The starting design was a 63-residue minibinder with two helices, modelled against a cyclic nucleotide-binding domain-containing protein from Bacteroidota.

Target sequence: MNFDYIKISILNNEKSHITRLSKELVDKVKNISKRISIYKQGDFLFKEGKNQDYIYLIEQGDVSLIKKGLTNSVEIVHQNDGDLVGIDFIFNNSESGYSAIANEKTLLHQVLIDDFKVFLKENNNLSLELIQYISSLIKQIENHSKNSIKC

Starting design: MSKKEKKEKKEKKKLEKELIIFFLKSFILFLRFFKKIVPPEYKKAAEELIEFAQKLIEKYEKQ

Predicted complex (target, then binder):
């Protein structure tokens, strides 16, 4: 996995080539998860302004990342099967900067942040994949913002 | 576009920028962790990514 590709992806606003995590990474995250939970449409995984102990792997379903505005919530990103929700919590101990809400019945693996940190230390190659995945998420948010400027 | 629609679009754009900055800050923290655990040939590349992410944050904060 090439850092030059990641750098180009972030800076040049080109489409990311890693929008899906590998089967290997997904399977290994499932193996370290503490439990499987079922969320209903409208259930929050977590809310903006709160500290978190878990990240979530979506086995099946759909989750929106939203920001609360003055009068309305604004949906910014969708995540679905095989995506990691809350990946930023691994290294950012601050309160969550966004909320995550289930758009439908969603089957989630709950993973302790501390366990995921250990997992990353033992699996350096998968850490490179996660760097690309996070950069793709940032780029996805940027592209959504630019499309909103279309007049 | 109505006055209401322009106001909503401006707020959405502000919130998207806030989320981008939040994710970039988290990304920098991740890269610092990553730099500690990788072979030496990746350390310089990680530092370059951190610098680029910091510049992107500055760009968005100035908007």
């Amino acid at each position: 996995m090439n850092f030059d590709y990641i750098k180009i992806s972030i800076l040049n606003n080109e489409k990311s080539h890693i929008t899906r995590l590998s089967k290997e990474l997904v399977d290994k995250v499932k193996n370290i998860s503490k439990r499987i939970s079922i969320y209903k449409q409208g259930d929050f995984l977590f809310k903006e302004g709160k500290n978190q102990d878990y990240i979530y792997l979506i086995e099946q379903g759909d989750v929106s990342l939203i920001k609360k505005g003055l009068t309305n919530s604004v949906e910014i990103v969708h995540q679905n099967d095989g995506d990691l929700v809350g990946i930023d919590f691994i290294f950012n101990n601050s309160e969550s900067g966004y909320s995550a809400i289930a758009n439908e019945k969603t089957l989630l693996h709950q993973v302790l942040i501390d366990d995921f940190k250990v997992f990353l230390k033992e699996n350096n190659n998968l850490s490179l994949e996660l760097i690309q995945y996070i950069s793709s998420l940032i780029k996805q948010i940027e592209n959504h913002s630019k499309n909103s400027i279309k007049c | 576009m109505s006055k209401k629609e322009k106001k909503e679009k401006k707020e959405k754009k502000k919130l998207e920028k806030e989320l981008i900055i939040f994710f970039l800050k988290s990304f920098i923290l991740f890269l610092r962790f990553f730099k500690k655990i990788v072979p030496p040939e990746y350390k310089k590349a990680a530092e370059e990514l951190i610098e680029f992410a910091q510049k992107l944050i500055e760009k968005y904060e100035k908007q």

The binder's first helix made most of the contacts. Its early residues lay against the target's strands and loops around Lys67 to Ile76, and its hydrophobic middle covered target Phe91, Tyr98 and the helical surface from Ile131 to Ile141. The second helix reached target Phe3, Lys7, Leu11 and Glu142.

Nothing here was measured: the structures were predicted, and each mutation's effect was deduced from how a computer model rated the interface.

## Variant 1: Ile20 to Phe

Binder Ile20, in the first helix, rested against target Ile141 and Glu142. With Phe there, predicted affinity was essentially unchanged, and the starting design was kept. The ring also reached target Ile138, but binder Lys9 and Tyr60 each lost a contact. There seemed to be room for a larger side chain, without much reward.

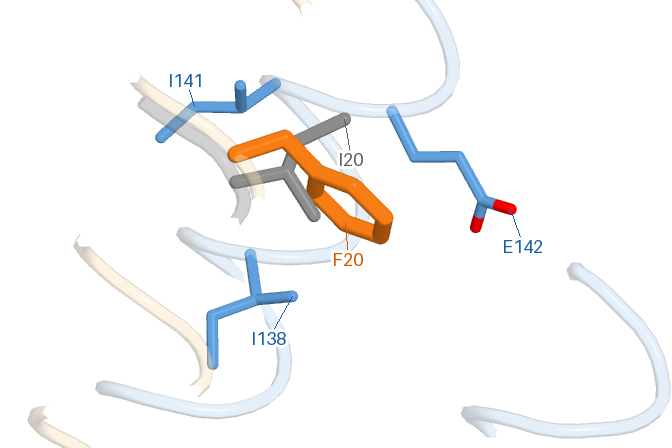
Ile20 to Phe beside target Ile138, Ile141 and Glu142, with the old side chain gray, the new one orange and the target's residues blue. Each close-up shows one of several predicted models, with close polar atoms joined by dashes; the description keeps to bonds found in a majority of the models.

## Variant 2: Lys12 to Asn

Binder Lys12, early in the first helix, lay against target Val74. The Asn variant ranked about level with the starting design and was set aside. Asn kept that contact and hydrogen-bonded to target Asn72, while binder Glu18 lost its salt bridge to target Lys67. The positive charge at position 12 appeared dispensable.

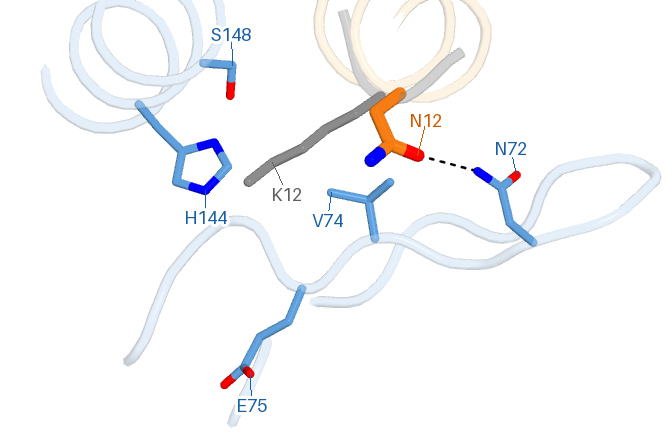
Lys12 to Asn, with target Asn72, Val74 and Glu75.

## Variant 3: Leu29 to Ala, Leu31 to Asn

In the first helix, binder Leu29 touched target Phe91 and Asn92, and binder Leu31 touched target Ile131. Replacing both made little predicted difference, and neither mutation was kept. Ala29 still met Phe91, while Asn31 only grazed Ile131. Both leucines were probably peripheral to the interface.

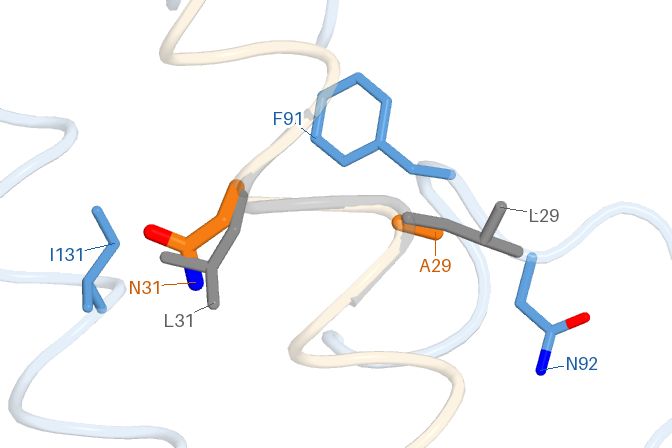
Leu29 to Ala and Leu31 to Asn, with target Phe91, Asn92 and Ile131.

## Variant 4: Ile37 to Arg, Leu49 to Ile

Binder Ile37, late in the first helix, contacted target Lys121, and binder Leu49, in the second, contacted target Phe3, Ile6 and Lys7. The pair was predicted to leave binding much as it was and was not adopted. Arg37 formed a backbone hydrogen bond to target Asn124 but brought a positive charge near Lys121. Ile49 traded Phe3 for target Ile10. Gains and costs may have cancelled.

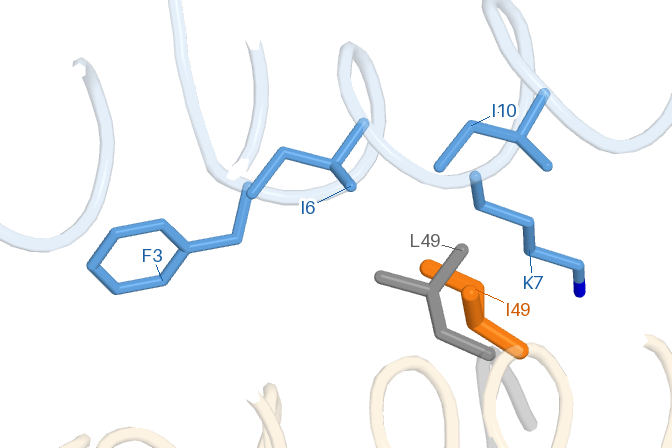
Leu49 to Ile, with target Phe3, Ile6, Lys7 and Ile10.

## Variant 5: Pro40 to Gly, Tyr42 to Asp

Near the start of the second helix, binder Pro40 had no lasting target contact, and binder Tyr42 leaned on target Phe3. Predicted affinity was higher with both mutations, making this the best design so far. Gly40 stayed clear of the target and Asp42 still touched Phe3, so the contacts offered no explanation. Glycine adds flexibility and aspartate often suits the start of a helix, so either may have acted through the binder's own fold.

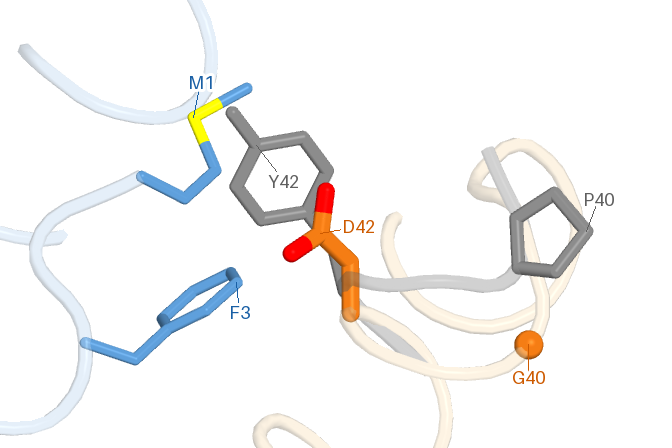
Tyr42 to Asp and Pro40 to Gly, with target Met1 and Phe3.

## Variant 6: Phe23 to Asn

Binder Phe23, midway along the first helix, sat among target Asp88, Tyr98, Leu137 and Ile138. Asn brought a large predicted loss and was rejected. It only brushed the surrounding residues, and the binder shifted on the target. A small amide probably could not fill the space that the ring had occupied.

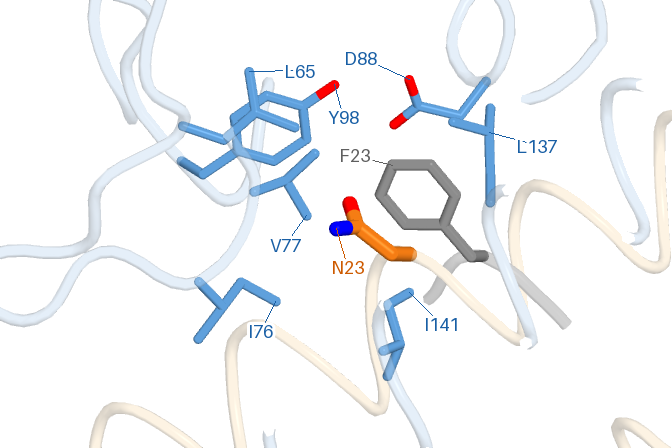
Phe23 to Asn, with target Asp88, Tyr98, Leu137 and Ile141.

## Variant 7: Glu11 to Ala, Leu29 to His

Binder Glu11 lay against target Leu70 and hydrogen-bonded to its backbone, while binder Leu29 touched target Phe91 and Asn92. This variant ranked worse than the best design so far and was dropped. His29 kept both neighbours, but Ala11 lost the bond and scarcely reached target Asn72. Since position 29 had accepted Ala in variant 3, losing Glu11 was the likelier cause, though neither mutation was tested alone.

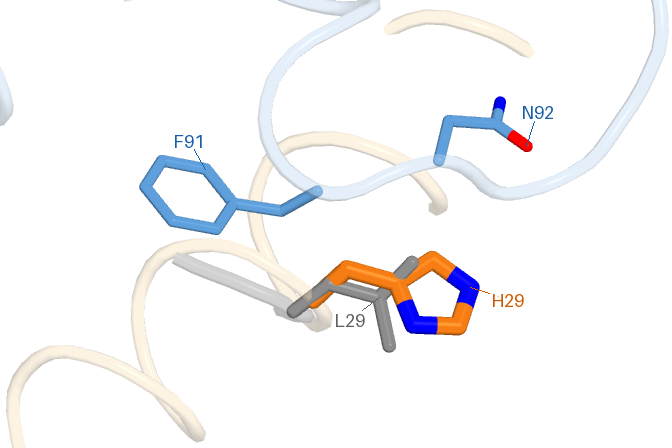
Leu29 to His, with target Phe91 and Asn92.

## Variant 8: Glu11 to Tyr, Leu19 to Trp

Binder Glu11 held the backbone of target Leu70, and binder Leu19, two turns further along, nestled among target Lys67, Ile76, Tyr98 and Ile141. Together the mutations were expected to hurt binding, and both were discarded. Tyr11 lay on target Gly69 and Leu70 without the hydrogen bond. Trp19 reached target Val77, while binder Glu16, Glu18 and Phe22 lost contacts. The missing bond, the bulk of Trp or both could have been responsible.

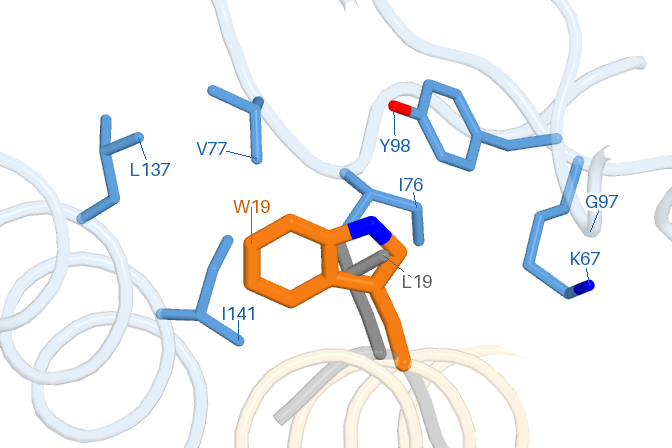
Leu19 to Trp, with target Lys67, Ile76, Val77, Tyr98 and Ile141.

## Variant 9: Leu19 to Phe, Phe33 to Tyr

Binder Leu19 occupied the site by target Ile76 and Tyr98, and binder Phe33, later in the same helix, touched target Phe91, Leu120 and Lys121. Predicted affinity was lower, so both original residues stayed. Phe19 added target Leu65 and Val77, but binder Phe23 lost target Ile138, and Tyr33 kept only Phe91. A ring at position 19 may have crowded the helix, although the poorer packing at 33 could equally explain the result.

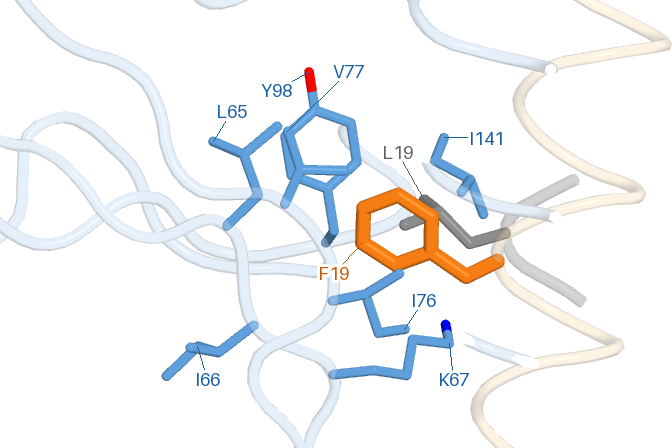
Leu19 to Phe, with target Leu65, Ile76, Val77, Tyr98 and Ile141.

## Variant 10: Lys13 to Glu, Leu31 to Met

Binder Lys13 only skimmed target Ser145, and binder Leu31 rested on target Ile131. The ranking hardly moved, and the pair was not retained. Glu13 remained marginal, now near target Ile149, and Met31 extended to target Phe3. Both positions seemed tolerant.

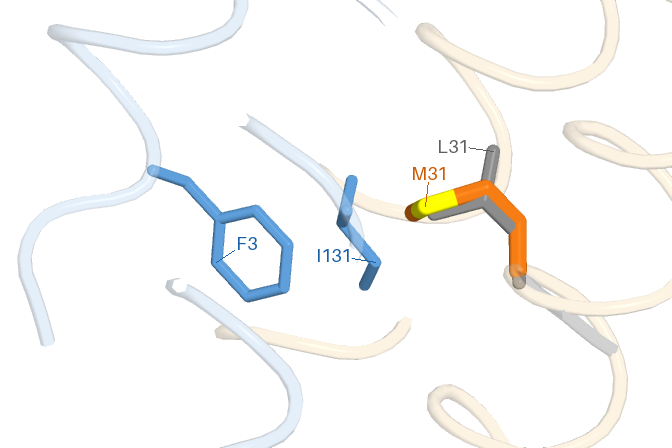
Leu31 to Met, with target Phe3 and Ile131.

## Variant 11: Phe30 to Tyr

Binder Phe30, in the first helix, was surrounded by target Phe91, Leu120, Ser127, Leu130, Ile131 and Ile134. Tyr was predicted to strengthen binding, and this became the best design so far. The ring kept all those neighbours, and its hydroxyl hydrogen-bonded to the backbone of Ser127. A polar group in a hydrophobic pocket generally needs a partner, and finding one without sacrificing packing probably explained the gain.

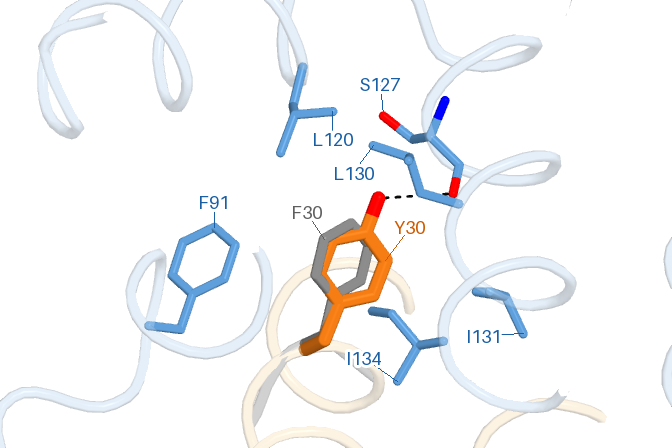
Phe30 to Tyr, with target Phe91, Leu120, Ser127, Leu130, Ile131 and Ile134.

## Variant 12: Ile37 to Thr

Binder Ile37 now made only glancing contact with target Leu120, Asn124 and Ser127. Thr ranked worse and was not kept. It just reached Asn124, and binder Leu49 lost target Leu11. These modest differences did not clearly account for the outcome.

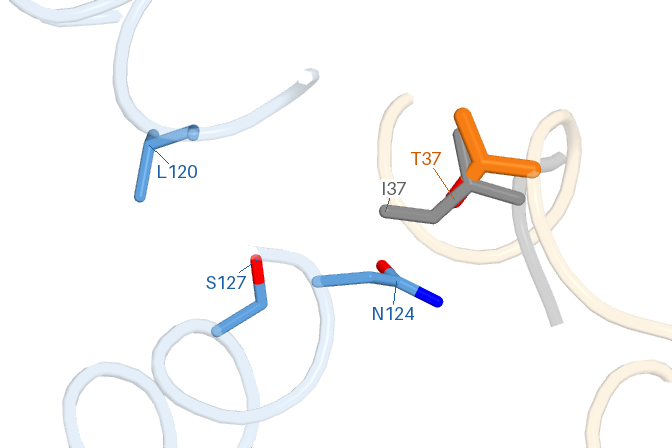
Ile37 to Thr, with target Leu120, Asn124 and Ser127.

## Variant 13: Leu19 to Lys, Phe23 to Gln

Binder Leu19 and Phe23, a turn apart, shared target Tyr98 and Ile141, with Leu19 also on target Ile76 and Phe23 on target Leu137 and Ile138. Predicted affinity was far lower, and the variant was abandoned. The model could no longer place the binder reliably, so no new contacts could be assigned. Putting a charge and a flexible amide against this largely hydrophobic surface probably removed a central anchor.

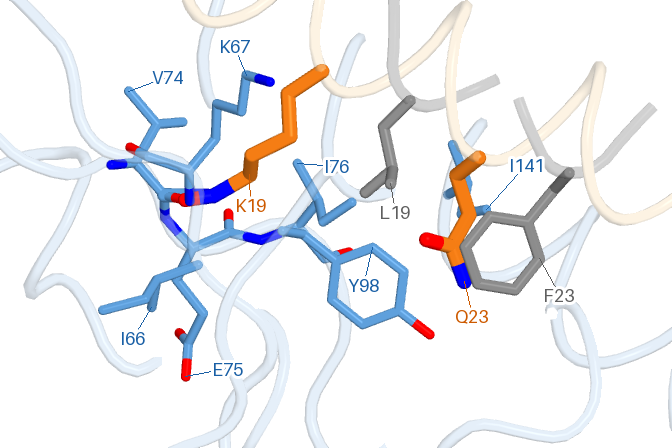
Leu19 to Lys and Phe23 to Gln, with target Lys67, Ile76, Tyr98 and Ile141.

## Variant 14: Phe22 to Gln, Ile37 to Tyr

Binder Phe22, in the first helix, covered target Asp88, Ser96, Gly97 and Tyr98, while binder Ile37 lay at the fringe near target Asn124. The combination gave a predicted loss and was dropped. Gln22 hydrogen-bonded to Asp88 and kept Tyr98 but left Ser96 and Gly97. Tyr37 made only slight contact. The new bond may have been poor compensation for a flat ring, though position 37 could also have contributed.

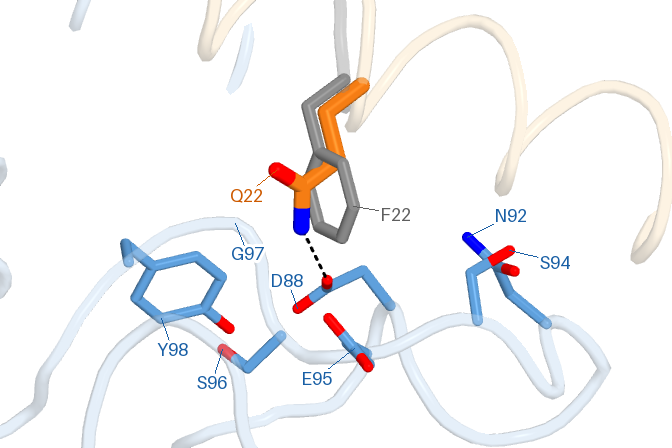
Phe22 to Gln, with target Asp88, Ser96, Gly97 and Tyr98.

## Variant 15: Phe23 to His, Leu56 to Arg

Binder Phe23 touched target Asp88, Tyr98, Leu137, Ile138 and Ile141, whereas binder Leu56, in the second helix, had no stable target contact. The pair ranked better and was carried forward as the best design so far. His23 kept most of the packing and hydrogen-bonded to Asp88. Unlike Asn or Gln, it offered a polar group while remaining a ring. Arg56 formed a salt bridge with target Glu142, and binder Glu11 gained hydrogen bonds to target Thr71 and Asn72. Either mutation, or both, could have supplied the gain.

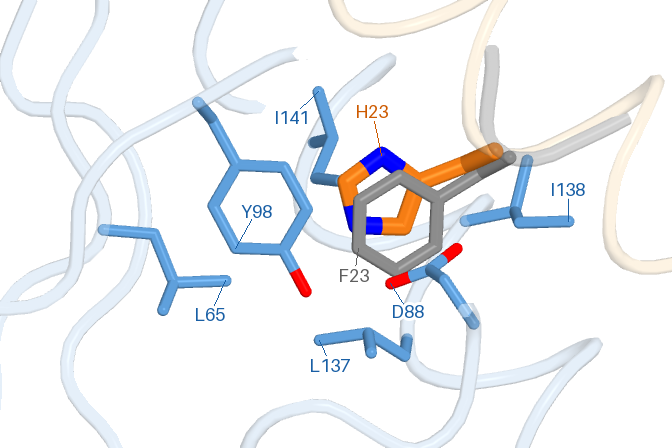
Phe23 to His, with target Asp88, Tyr98, Leu137, Ile138 and Ile141.

## Variant 16: Lys12 to Asp, Phe34 to Val

Binder Lys12 touched target Asn72 and Val74, and binder Phe34, late in the first helix, touched target Phe3, Ser127, Leu128 and Ile131. Predicted affinity stayed about the same, and the mutations were left out. Asp12 hydrogen-bonded to Asn72, while binder Glu11 lost its bonds to target Leu70 and Thr71. Val34 kept only Phe3 and Ile131, but binder Val38 now met Phe3 too, perhaps making up for the smaller side chain.

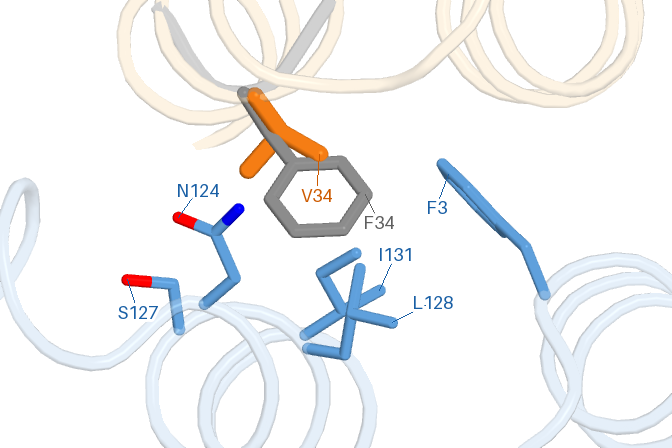
Phe34 to Val, with target Phe3, Ser127, Leu128 and Ile131.

## Variant 17: Phe34 to Val, Arg56 to Phe

Binder Phe34 bridged target Phe3 and the helix around Leu128, and binder Arg56 paired with target Glu142. These mutations were predicted to weaken binding and were rejected. Val34 again kept Phe3 and Ile131, while Phe56 found no lasting partner. Because Val34 had been tolerated in variant 16, albeit alongside Asp12, the lost salt bridge was the more probable cause.

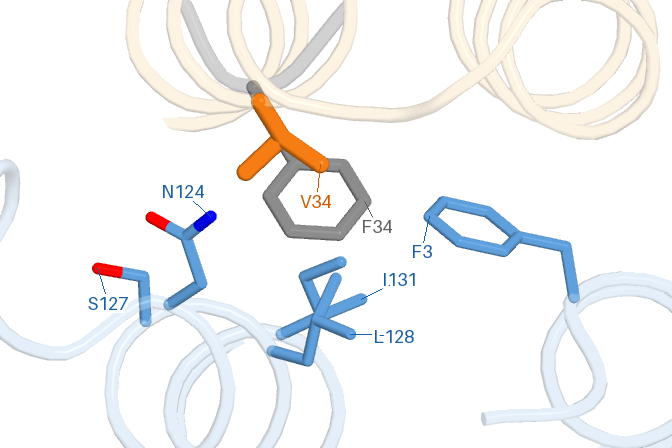
Phe34 to Val, shown with target Phe3, Asn124, Ser127, Leu128 and Ile131.

## Variant 18: Met1 to Asn, Phe52 to His

Binder Met1 made no consistent target contact, and binder Phe52, in the second helix, rested on target Ile10 and Leu11. The effect on predicted affinity was negligible, and neither mutation was adopted. Asn1 stayed clear of the target, and His52 kept only Leu11, suggesting that the Ile10 contact mattered little.

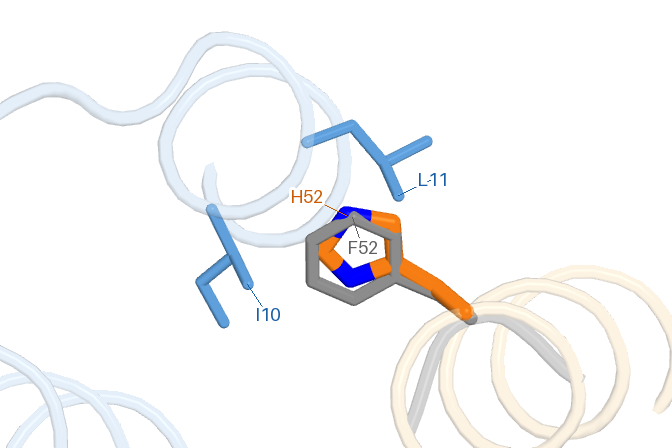
Phe52 to His, with target Ile10 and Leu11.

## What the predictions favored

The best design overall was variant 15, which carried Phe23 to His, Phe30 to Tyr, Pro40 to Gly, Tyr42 to Asp and Leu56 to Arg. It ranked far better than the starting design, and its interface was predicted with confidence.

Final design: MSKKEKKEKKEKKKLEKELIIFHLKSFILYLRFFKKIVPGEDKKAAEELIEFAQKRIEKYEKQ

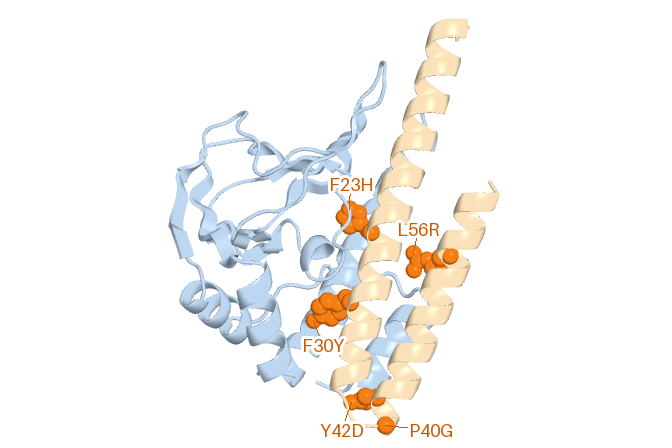
The whole final complex, with the target pale blue, the binder pale orange and the side chains that differ from the start as orange spheres.

Against this target, the predictions favored a well-packed helix face with polar groups placed where they had partners. The clearest case was binder Tyr30, which filled the pocket by target Phe91 and Ile134 while bonding to the backbone of Ser127. Position 23 appeared to need a ring, either Phe or a His that could bond to target Asp88. With less certainty, since the mutations came in pairs, the predictions favored Leu19 against target Ile76, Phe22 over target Gly97, Phe33 by target Leu120, Glu11 at the target's Leu70 loop and Arg56 opposite target Glu142. Ile37 and the pair Gly40 and Asp42 were also preferred, for reasons the contacts left unclear.

Binder positions 12, 13, 20, 31, 34 and 52 tolerated the substitutions tried in at least one setting, but extra contacts there brought no predicted gain. Variants with larger rings at 19, or without Glu11 or Phe22, ranked worse. Above all, the predictions argued against replacing the central packing at 19 and 23 with polar side chains that lack a ring.